A nanobody against a Trichococcus DNA topoisomerase

A tryptophan on one of the target's strands is the landmark of this site, with an asparagine, an isoleucine and an arginine nearby. The target is a DNA topoisomerase from Trichococcus, possibly just one domain of it, and the binder is a 126-residue nanobody.

Target sequence: MSDTFFQEKTREQVLEWLRVKYDKGFRYVVRDCVNDTWLVIYSMKPKRYMDDGCWGYRERDFDNIESMPAEIIRNSDMHEISWNNRSPTDLEKLLKIGVK

Starting nanobody: QVQLVESGGGLVQAGDSLRLSCAASGRTFIIATTAWFRQAPGKEREFVAAIWRFEDSTYYADSVRGRFTISKDNAKNTVNLRMNSLKSEDTAIYYCAASRNYDIGGSPDPSQYDYWGQGTQVTVSS

Predicted complex (target, then binder):
């Protein structure tokens, strides 16, 4: 059932998956300090919770958890998406490869 | 930053059904797995069932297979354990536990769980 879900995904597989999710309304991708072998995507800009070592929806956006909950994909090697980034990675920018 | 509170325990007769609930509060978005463990007097804490948040995958100990059902209600931040065909050997304190680790799925190892409730007593008389 979920063994494919736990498999490490390649950069190319992640990018394909992100494009599908962008079309569904996701806009940001992050990597937490905790669970750093996974990427997490959000429909609204997440906040970095330093005490918890993870990103998450802002308190004012908690009602969106039911309608557009965060999703995850297993990937360890897209290092440009990092806990050390001060801002979440914008999917529109990431996916526009070749824009001048 | 997560609190877990169990409810629904009590005294029942063998063959009865009972439903336990685990309510989560606080920063519940960090939870990846919620599990039920139980501990009978004089025994070690044992895994009962787990549910993984992201794919709704469920895991069960062999001793409860076919009798217990774990489910979740994301709107209420609760995880429920429906226990059918209860036996005297199901008598125990039942604990709700949660892990933030995405990699464990439904681990039977209690050390993999970061948050624990206080427990609710289930007693099954013959």
């Amino acid at each position: 059932m979920s063994d494919t879900f736990f498999q490490e995904k390649t950069r190319e597989q992640v990018l394909e998956w992100l494009r599908v999710k962008y079309d569904k309304g996701f806009r940001y991708v992050v990597r937490d300090c905790v669970n750093d072998t996974w990427l997490v995507i959000y429909s609204m800009k997440p906040k970095r919770y330093m005490d918890d070592g993870c990103w998450g929806y802002r308190e004012r956006d908690f009602d969106n958890i039911e309608s557009m909950p965060a999703e995850i994909i297993r990937n360890s090697d897209m290092h440009e998406i990092s806990w050390n980034n001060r801002s979440p990675t914008d999917l529109e920018k990431l996916l526009k490869i070749g824009v001048k | 930053q997560v609190q877990l509170v169990e409810s629904g325990g009590g005294l029942v007769q063998a063959g009865d059904s009972l439903r336990l609930s685990c309510a989560a509060s606080g920063r519940t978005f960090i939870i990846a797995t919620t599990a039920w463990f139980r501990q009978a007097p004089g025994k070690e804490r044992e895994f009962v069932a787990a549910i993984w948040r992201f794919e709704d995958s469920t895991y069960y100990a062999d001793s409860v297979r076919g009798r217990f059902t774990i489910s979740k209600d994301n709107a209420k931040n609760t995880v429920n354990l429906r226990m059918n065909s209860l036996k005297s050997e199901d008598t125990a304190i039942y604990y709700c536990a949660a892990s933030r680790n995405y990699d464990i799925g439904g681990s039977p190892d209690p050390s993999q769980y970061d948050y624990w409730g206080q427990g609710t007593q289930v007693t099954v008389s013959s």

Structures and outcomes alike are computed, so every verdict comes from prediction rather than experiment. Numbering runs sequentially along each chain and follows no antibody scheme.

At the start, the nanobody's CDR3 loop meets that tryptophan, target Trp38, and its neighbours. CDR2 lies against target Phe5, Phe6 and Ile72, while CDR1 reaches target Tyr49, Asp52 and Gly56. Each variant carries substitutions in the nanobody and is compared with the parent, the best design so far.

1. What happens with asparagine in place of Tyr102 in CDR3? Result: Predicted affinity decreases, and the parent stays. Like tyrosine, asparagine makes a backbone hydrogen bond to target Asn35 and lies against Asn35, Trp38 and Ile72, but its small amide probably covers them less well than a ring. Elsewhere, binder Phe29 gains target Tyr57, and binder Arg27 comes near the like-charged target Arg58.

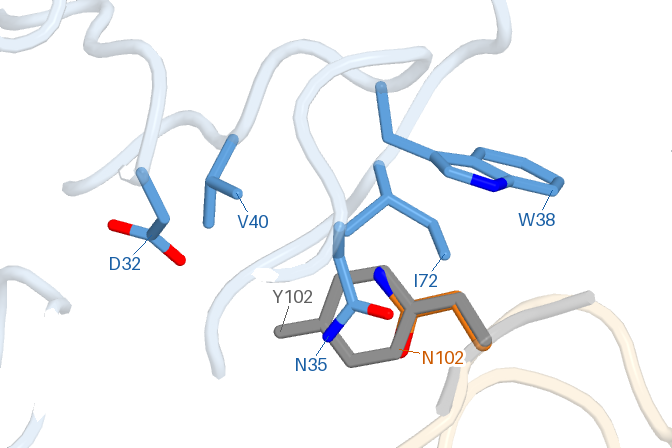
Asparagine in place of Tyr102 near target Asn35, Trp38 and Ile72, with the old side chain gray, the new one orange and target residues blue. Only one of the repeated predictions is pictured each time, with dashes for its possible hydrogen bonds; only those that persist from model to model count as bonds in the text.

2. How does CDR1 fare with glycine in place of Arg27 and methionine in place of Phe29? Result: Computed binding goes up, and this variant becomes the parent. Position 27 gives up its salt bridge to target Asp52, and position 29 moves from target Tyr49 and Gly56 to Val34 and Cys54. The pose shifts: binder Thr28 now hydrogen-bonds to target Asp52 and rests on Tyr49 and Arg58, while binder Arg100 loses its bond to the Asp52 backbone. The new seating of Thr28 may explain the gain, but neither substitution can be credited alone.

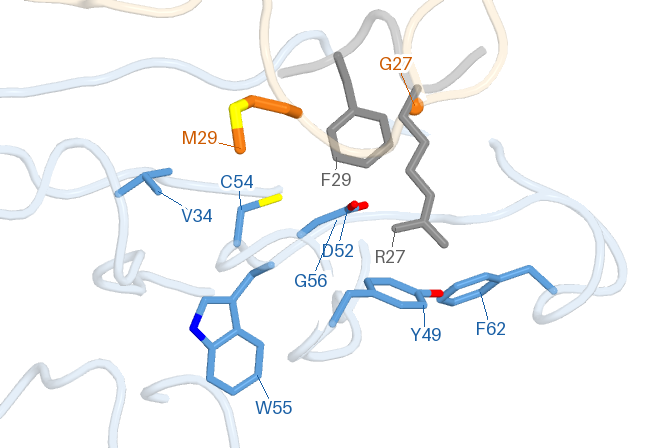
Glycine in place of Arg27 and methionine in place of Phe29, with target Val34, Tyr49, Asp52, Cys54 and Gly56.

3. What about serine in place of Glu55 in CDR2, with histidine in place of Asn101 in CDR3? Result: The variant scores below the parent. Glutamate lies against target Phe5, whereas the shorter serine finds no lasting contact, a possible source of the loss. Position 101 only grazes target Asn35 either way.

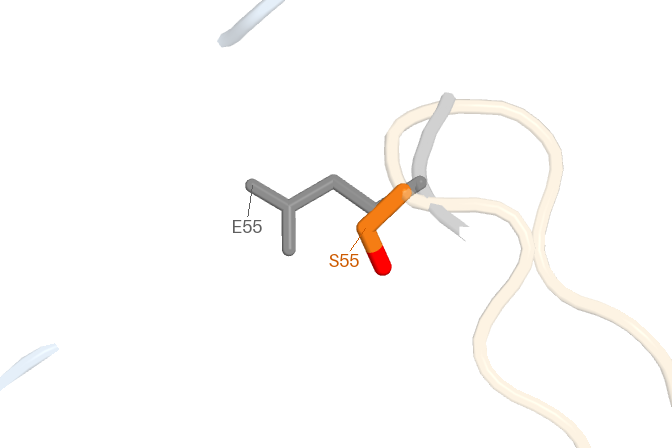
Serine in place of Glu55, with no target residue near enough to be drawn.

4. What does arginine in place of Tyr102 do? Result: Predicted affinity decreases sharply. The tyrosine's contacts with target Asn35, Trp38 and Ile72 give way to a complex that cannot be placed reliably. A flexible, charged side chain probably suits this largely nonpolar patch poorly.

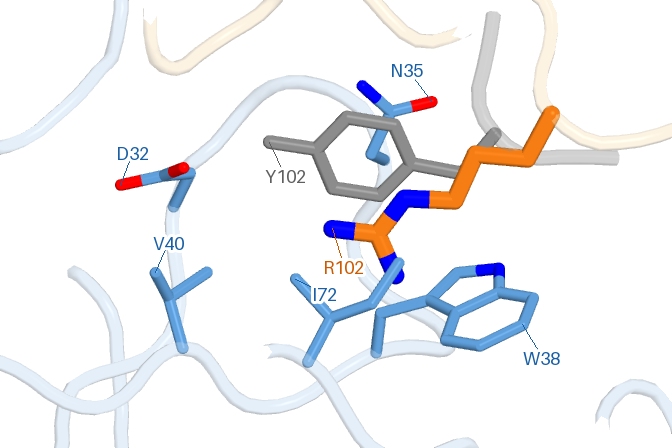
Arginine in place of Tyr102, overlaid on the parent's pose near target Asn35, Trp38 and Ile72.

5. How do leucine in place of Glu55 and alanine in place of Asn101 compare? Result: The pair is expected to hurt. Leucine keeps the contact with target Phe5, and alanine, like asparagine, just brushes target Asn35. Binder Thr28 even adds target Tyr57, and binder Arg100 regains its bond to the target Asp52 backbone, so the contacts do not explain the decline.

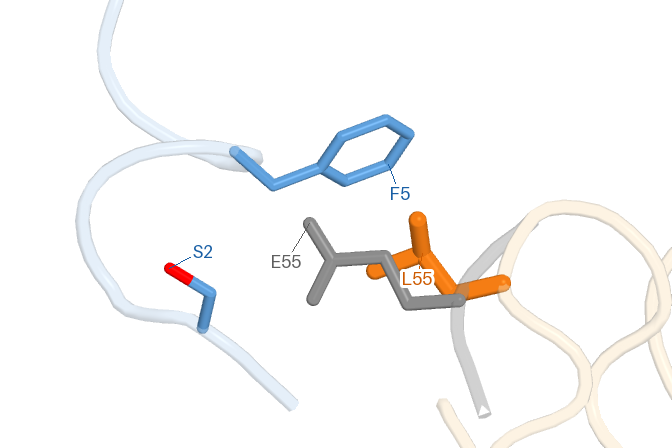
Leucine in place of Glu55, beside target Ser2 and Phe5.

6. What follows from glutamate in place of Tyr102? Result: Computed binding goes down steeply, and no dependable pose emerges. With both charges faring far worse than neutral asparagine, the likely problem is burying a charge where the ring meets target Trp38 and Ile72.

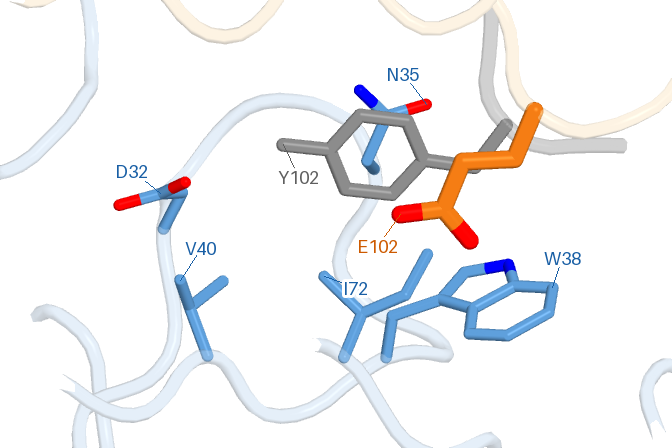
Glutamate in place of Tyr102, overlaid on the parent's pose near target Asn35, Trp38 and Ile72.

7. What is the effect of tryptophan in place of both Tyr59 in CDR2 and Tyr102? Result: This variant scores below the parent. Position 59 still touches target Met1, and binder Trp102 keeps the tyrosine's contacts while adding target Val40. However, binder Thr28 loses its hold on target Tyr49, Asp52 and Arg58. Extra bulk may unsettle CDR1 from a distance, though either ring could be responsible.

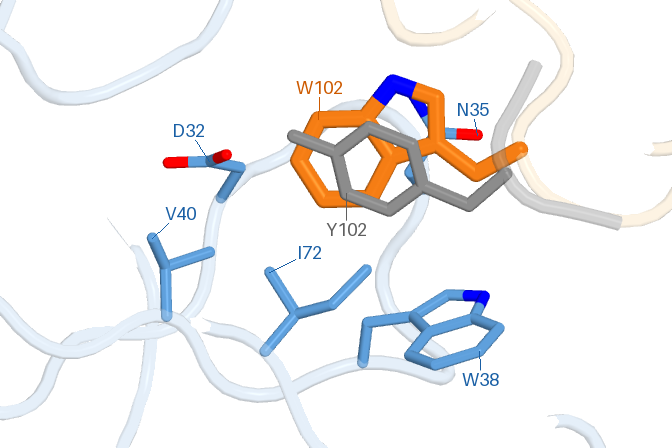
Tryptophan in place of Tyr102, among target Asn35, Trp38, Val40 and Ile72.

8. What comes of arginine in place of Gly27, plus phenylalanine in place of Glu55? Result: Predicted affinity decreases. Binder Phe55 lies against target Phe5 and adds Glu71, but the returning arginine only skims target Asp51 and Asp52, without its former salt bridge. The pose shifts, binder Met29 gains target Gly56, and binder Thr28 again loses its three partners, which plausibly outweighs the additions.

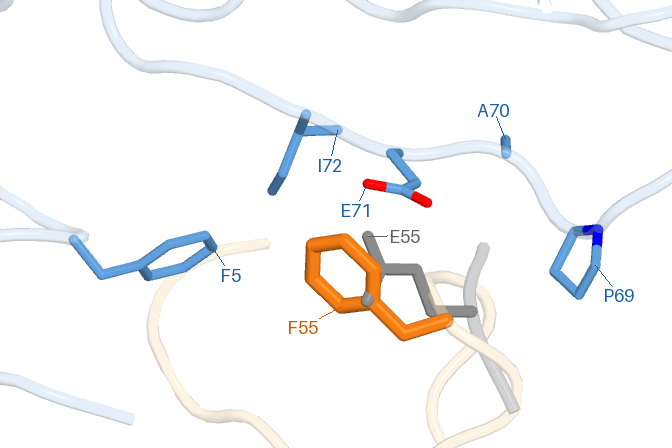
Phenylalanine in place of Glu55, near target Phe5, Glu71 and Ile72.

9. How does the design respond to threonine in place of Tyr59 and proline in place of Asp103 in CDR3? Result: Together they are expected to hurt badly, and the pose becomes uncertain. In the parent, Tyr59 touches target Met1, while Asp103 accepts a hydrogen bond from target Trp38 and forms a salt bridge with Arg74. Proline can do neither and constrains the backbone, making it the likelier, though unproven, cause.

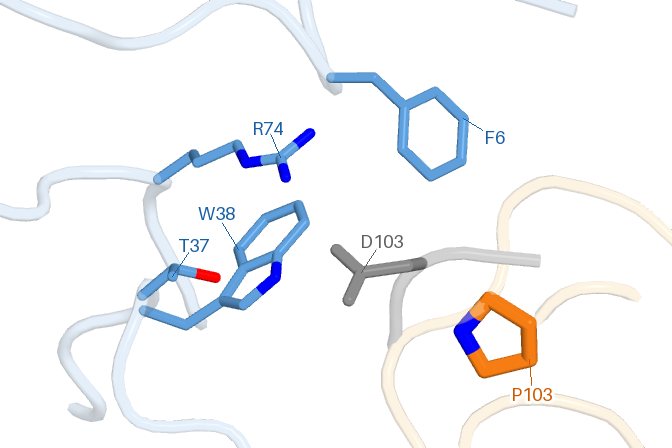
Proline in place of Asp103, overlaid on the parent's pose near target Trp38 and Arg74.

10. What happens with proline in place of Phe54 in CDR2 and arginine in place of Gly105 in CDR3? Result: The variant scores far below the parent, with no trustworthy placement on the target. Proline removes a ring that covers target Phe5 and Ile72, and arginine brings bulk and charge where glycine only grazes target Phe6. Either could disrupt the fit.

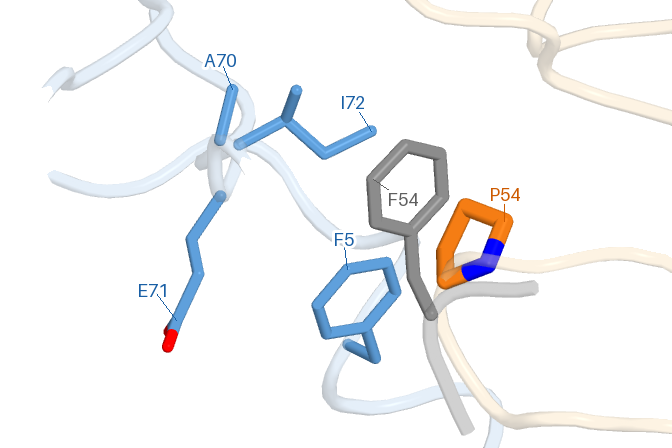
Proline in place of Phe54, near target Phe5, Ala70 and Ile72.

11. What about leucine in place of Phe54 and asparagine in place of Ser57, both in CDR2? Result: Computed binding goes down. Leucine keeps target Ile72 but trades Phe5 for Ala70, and position 57 swaps a faint contact with target Met1 for one with Phe5. The loss of ring-against-ring packing is a reasonable suspect, although it is not tested alone.

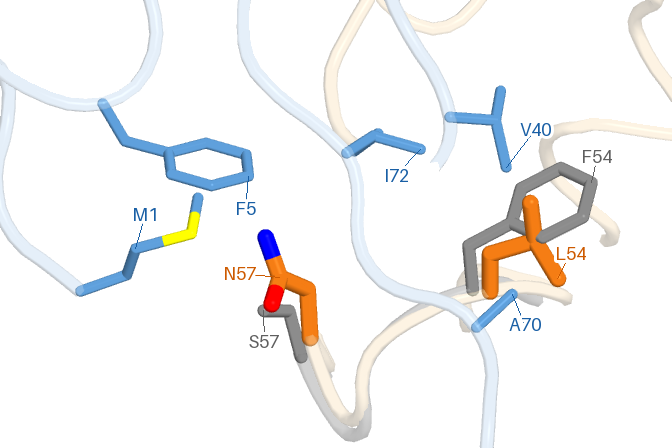
Leucine in place of Phe54 and asparagine in place of Ser57, with target Met1, Phe5, Ala70 and Ile72.

12. What is the effect of phenylalanine in place of Met29 and serine in place of Gly105? Result: Predicted affinity increases, and both substitutions pass into the new parent. Serine settles against target Phe6, which glycine hardly reaches, and binder Arg100 recovers its hydrogen bond to the target Asp52 backbone. The restored Phe29 only brushes target Asp52 and Cys54, where methionine rests on Val34 and Cys54. The gain may therefore arise in CDR3, but the two effects are not separated.

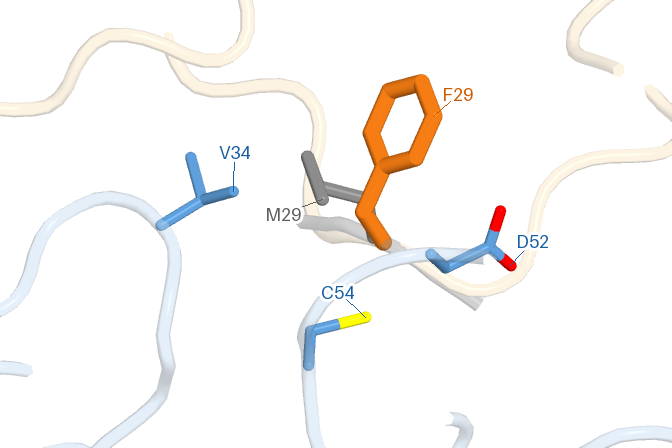
Phenylalanine in place of Met29, near target Val34, Asp52 and Cys54.

13. How does tyrosine in place of Trp52 in CDR2 fare? Result: This single substitution is expected to help, and it is carried forward. Both residues lie against target Phe5 and Phe6, so the contacts alone do not explain the gain. The smaller aromatic ring may simply fit these helical residues more comfortably.

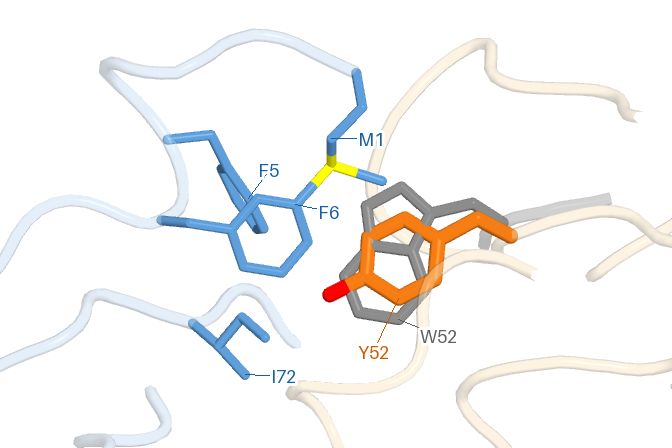
Tyrosine in place of Trp52, beside target Phe5 and Phe6.

14. What follows from valine in place of Tyr52 and isoleucine in place of Ser105? Result: Computed binding goes down sharply. Valine loses steady contact with target Phe5 and Phe6, and isoleucine keeps Phe6 but drops the serine's contact with target Met1. As the pose shifts, binder Phe54 leaves target Phe5 and binder Thr28 leaves target Tyr49 and Asp52. New contacts from binder Phe29 to target Gly56, Tyr57 and Arg58 apparently cannot compensate.

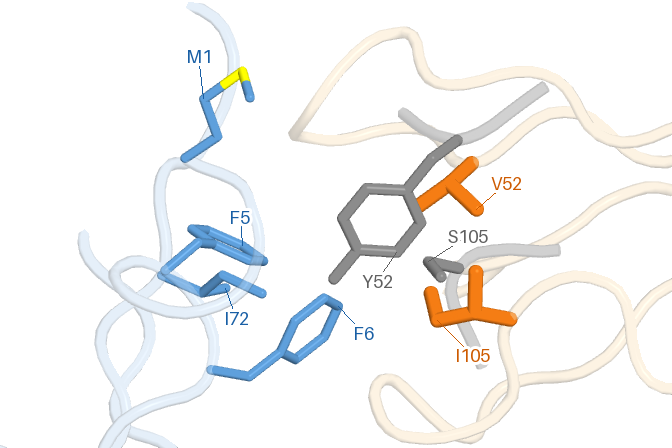
Valine in place of Tyr52 and isoleucine in place of Ser105, with target Met1, Phe5 and Phe6.

15. What does asparagine in place of Tyr52 do? Result: Predicted affinity decreases greatly. The short polar side chain scarcely reaches target Phe5 and Phe6, although binder Glu55 picks up Phe6. As a lone substitution, it suggests that position 52 needs a broad ring, in keeping with the valine variant.

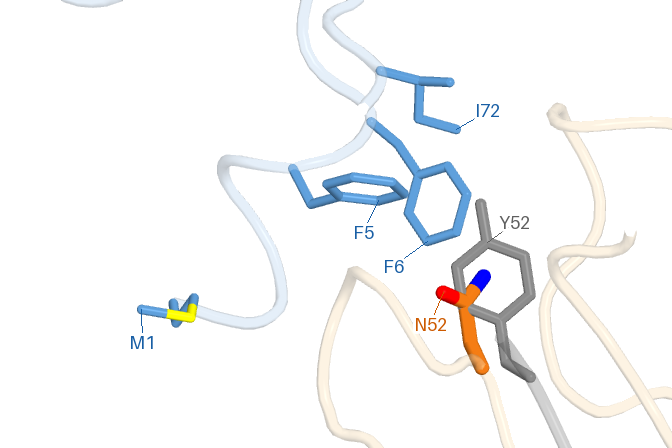
Asparagine in place of Tyr52, beside target Phe5 and Phe6.

16. How does CDR3 respond to leucine in place of Arg100 and histidine in place of Asn101? Result: The variant scores below the parent. Leucine retains the backbone hydrogen bond to target Asn35 but loses arginine's packing on Val34 and its bond to the Asp52 backbone. Position 101 remains marginal, and binder Phe29 gains target Cys54. Arginine's reach and hydrogen-bond donors are probably missed, though histidine may contribute.

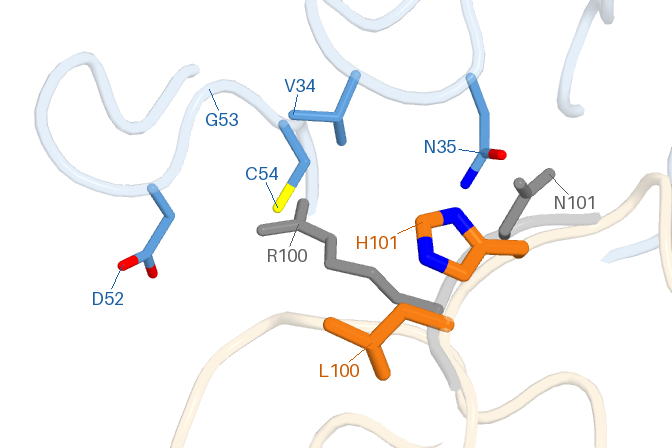
Leucine in place of Arg100 and histidine in place of Asn101, with target Val34, Asn35 and Asp52.

17. What comes of asparagine in place of Phe54 and tyrosine in place of Asp103? Result: The combination is expected to hurt severely, leaving no reliable pose. It removes both the ring that meets target Phe5 and Ile72 and the carboxylate that pairs with target Trp38 and Arg74, so the blame cannot be divided.

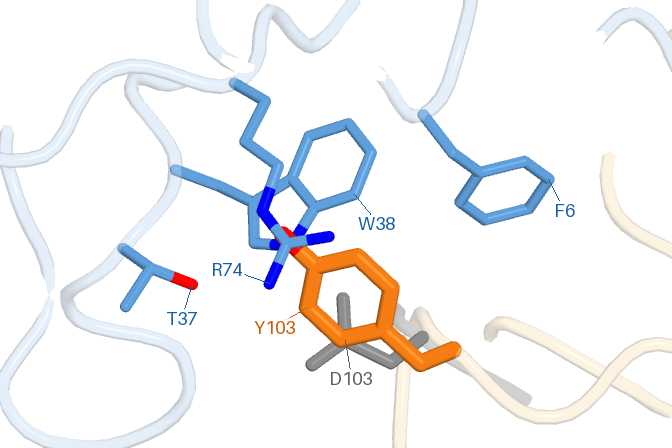
Tyrosine in place of Asp103, overlaid on the parent's pose near target Trp38 and Arg74.

The best design overall is variant 13, which scores far above the start and has a confidently predicted interface. It carries glycine in place of Arg27, tyrosine in place of Trp52 and serine in place of Gly105.

Final nanobody: QVQLVESGGGLVQAGDSLRLSCAASGGTFIIATTAWFRQAPGKEREFVAAIYRFEDSTYYADSVRGRFTISKDNAKNTVNLRMNSLKSEDTAIYYCAASRNYDISGSPDPSQYDYWGQGTQVTVSS

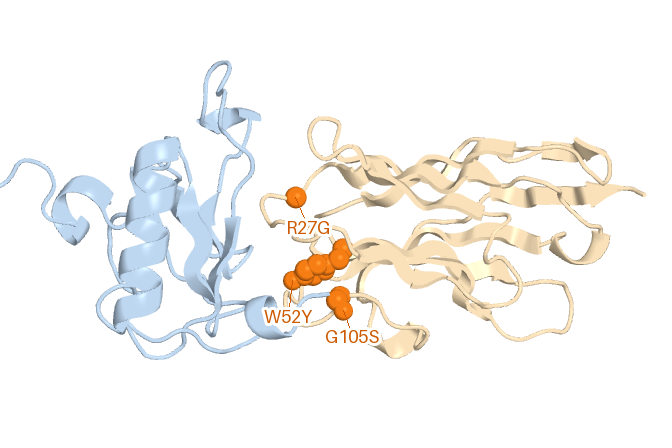
The whole final complex, with the target pale blue, the binder pale orange and side chains that differ from the start as orange spheres.

What does this target want from a binder? The predictions favor aromatic rings on its nonpolar patches: binder Tyr52 against target Phe5 and Phe6, binder Phe54 against target Phe5 and Ile72, and binder Tyr102 against target Asn35, Trp38 and Ile72. Single substitutions support tyrosine at 52 and 102.

The remaining preferences rest on paired substitutions and are less certain. The predictions favor a carboxylate at binder 103 for target Trp38 and Arg74, arginine at 100 for target Val34 and the Asp52 backbone, glutamate at 55 beside target Phe5, and a small serine at 105 against target Met1 and Phe6. In CDR1 they favor glycine at 27, with Thr28 seated to hydrogen-bond to target Asp52 and Arg58.

They argue against charge at 102, short side chains at 52, giving up Phe54 or Asp103, and changes that gain a local contact while dislodging Thr28.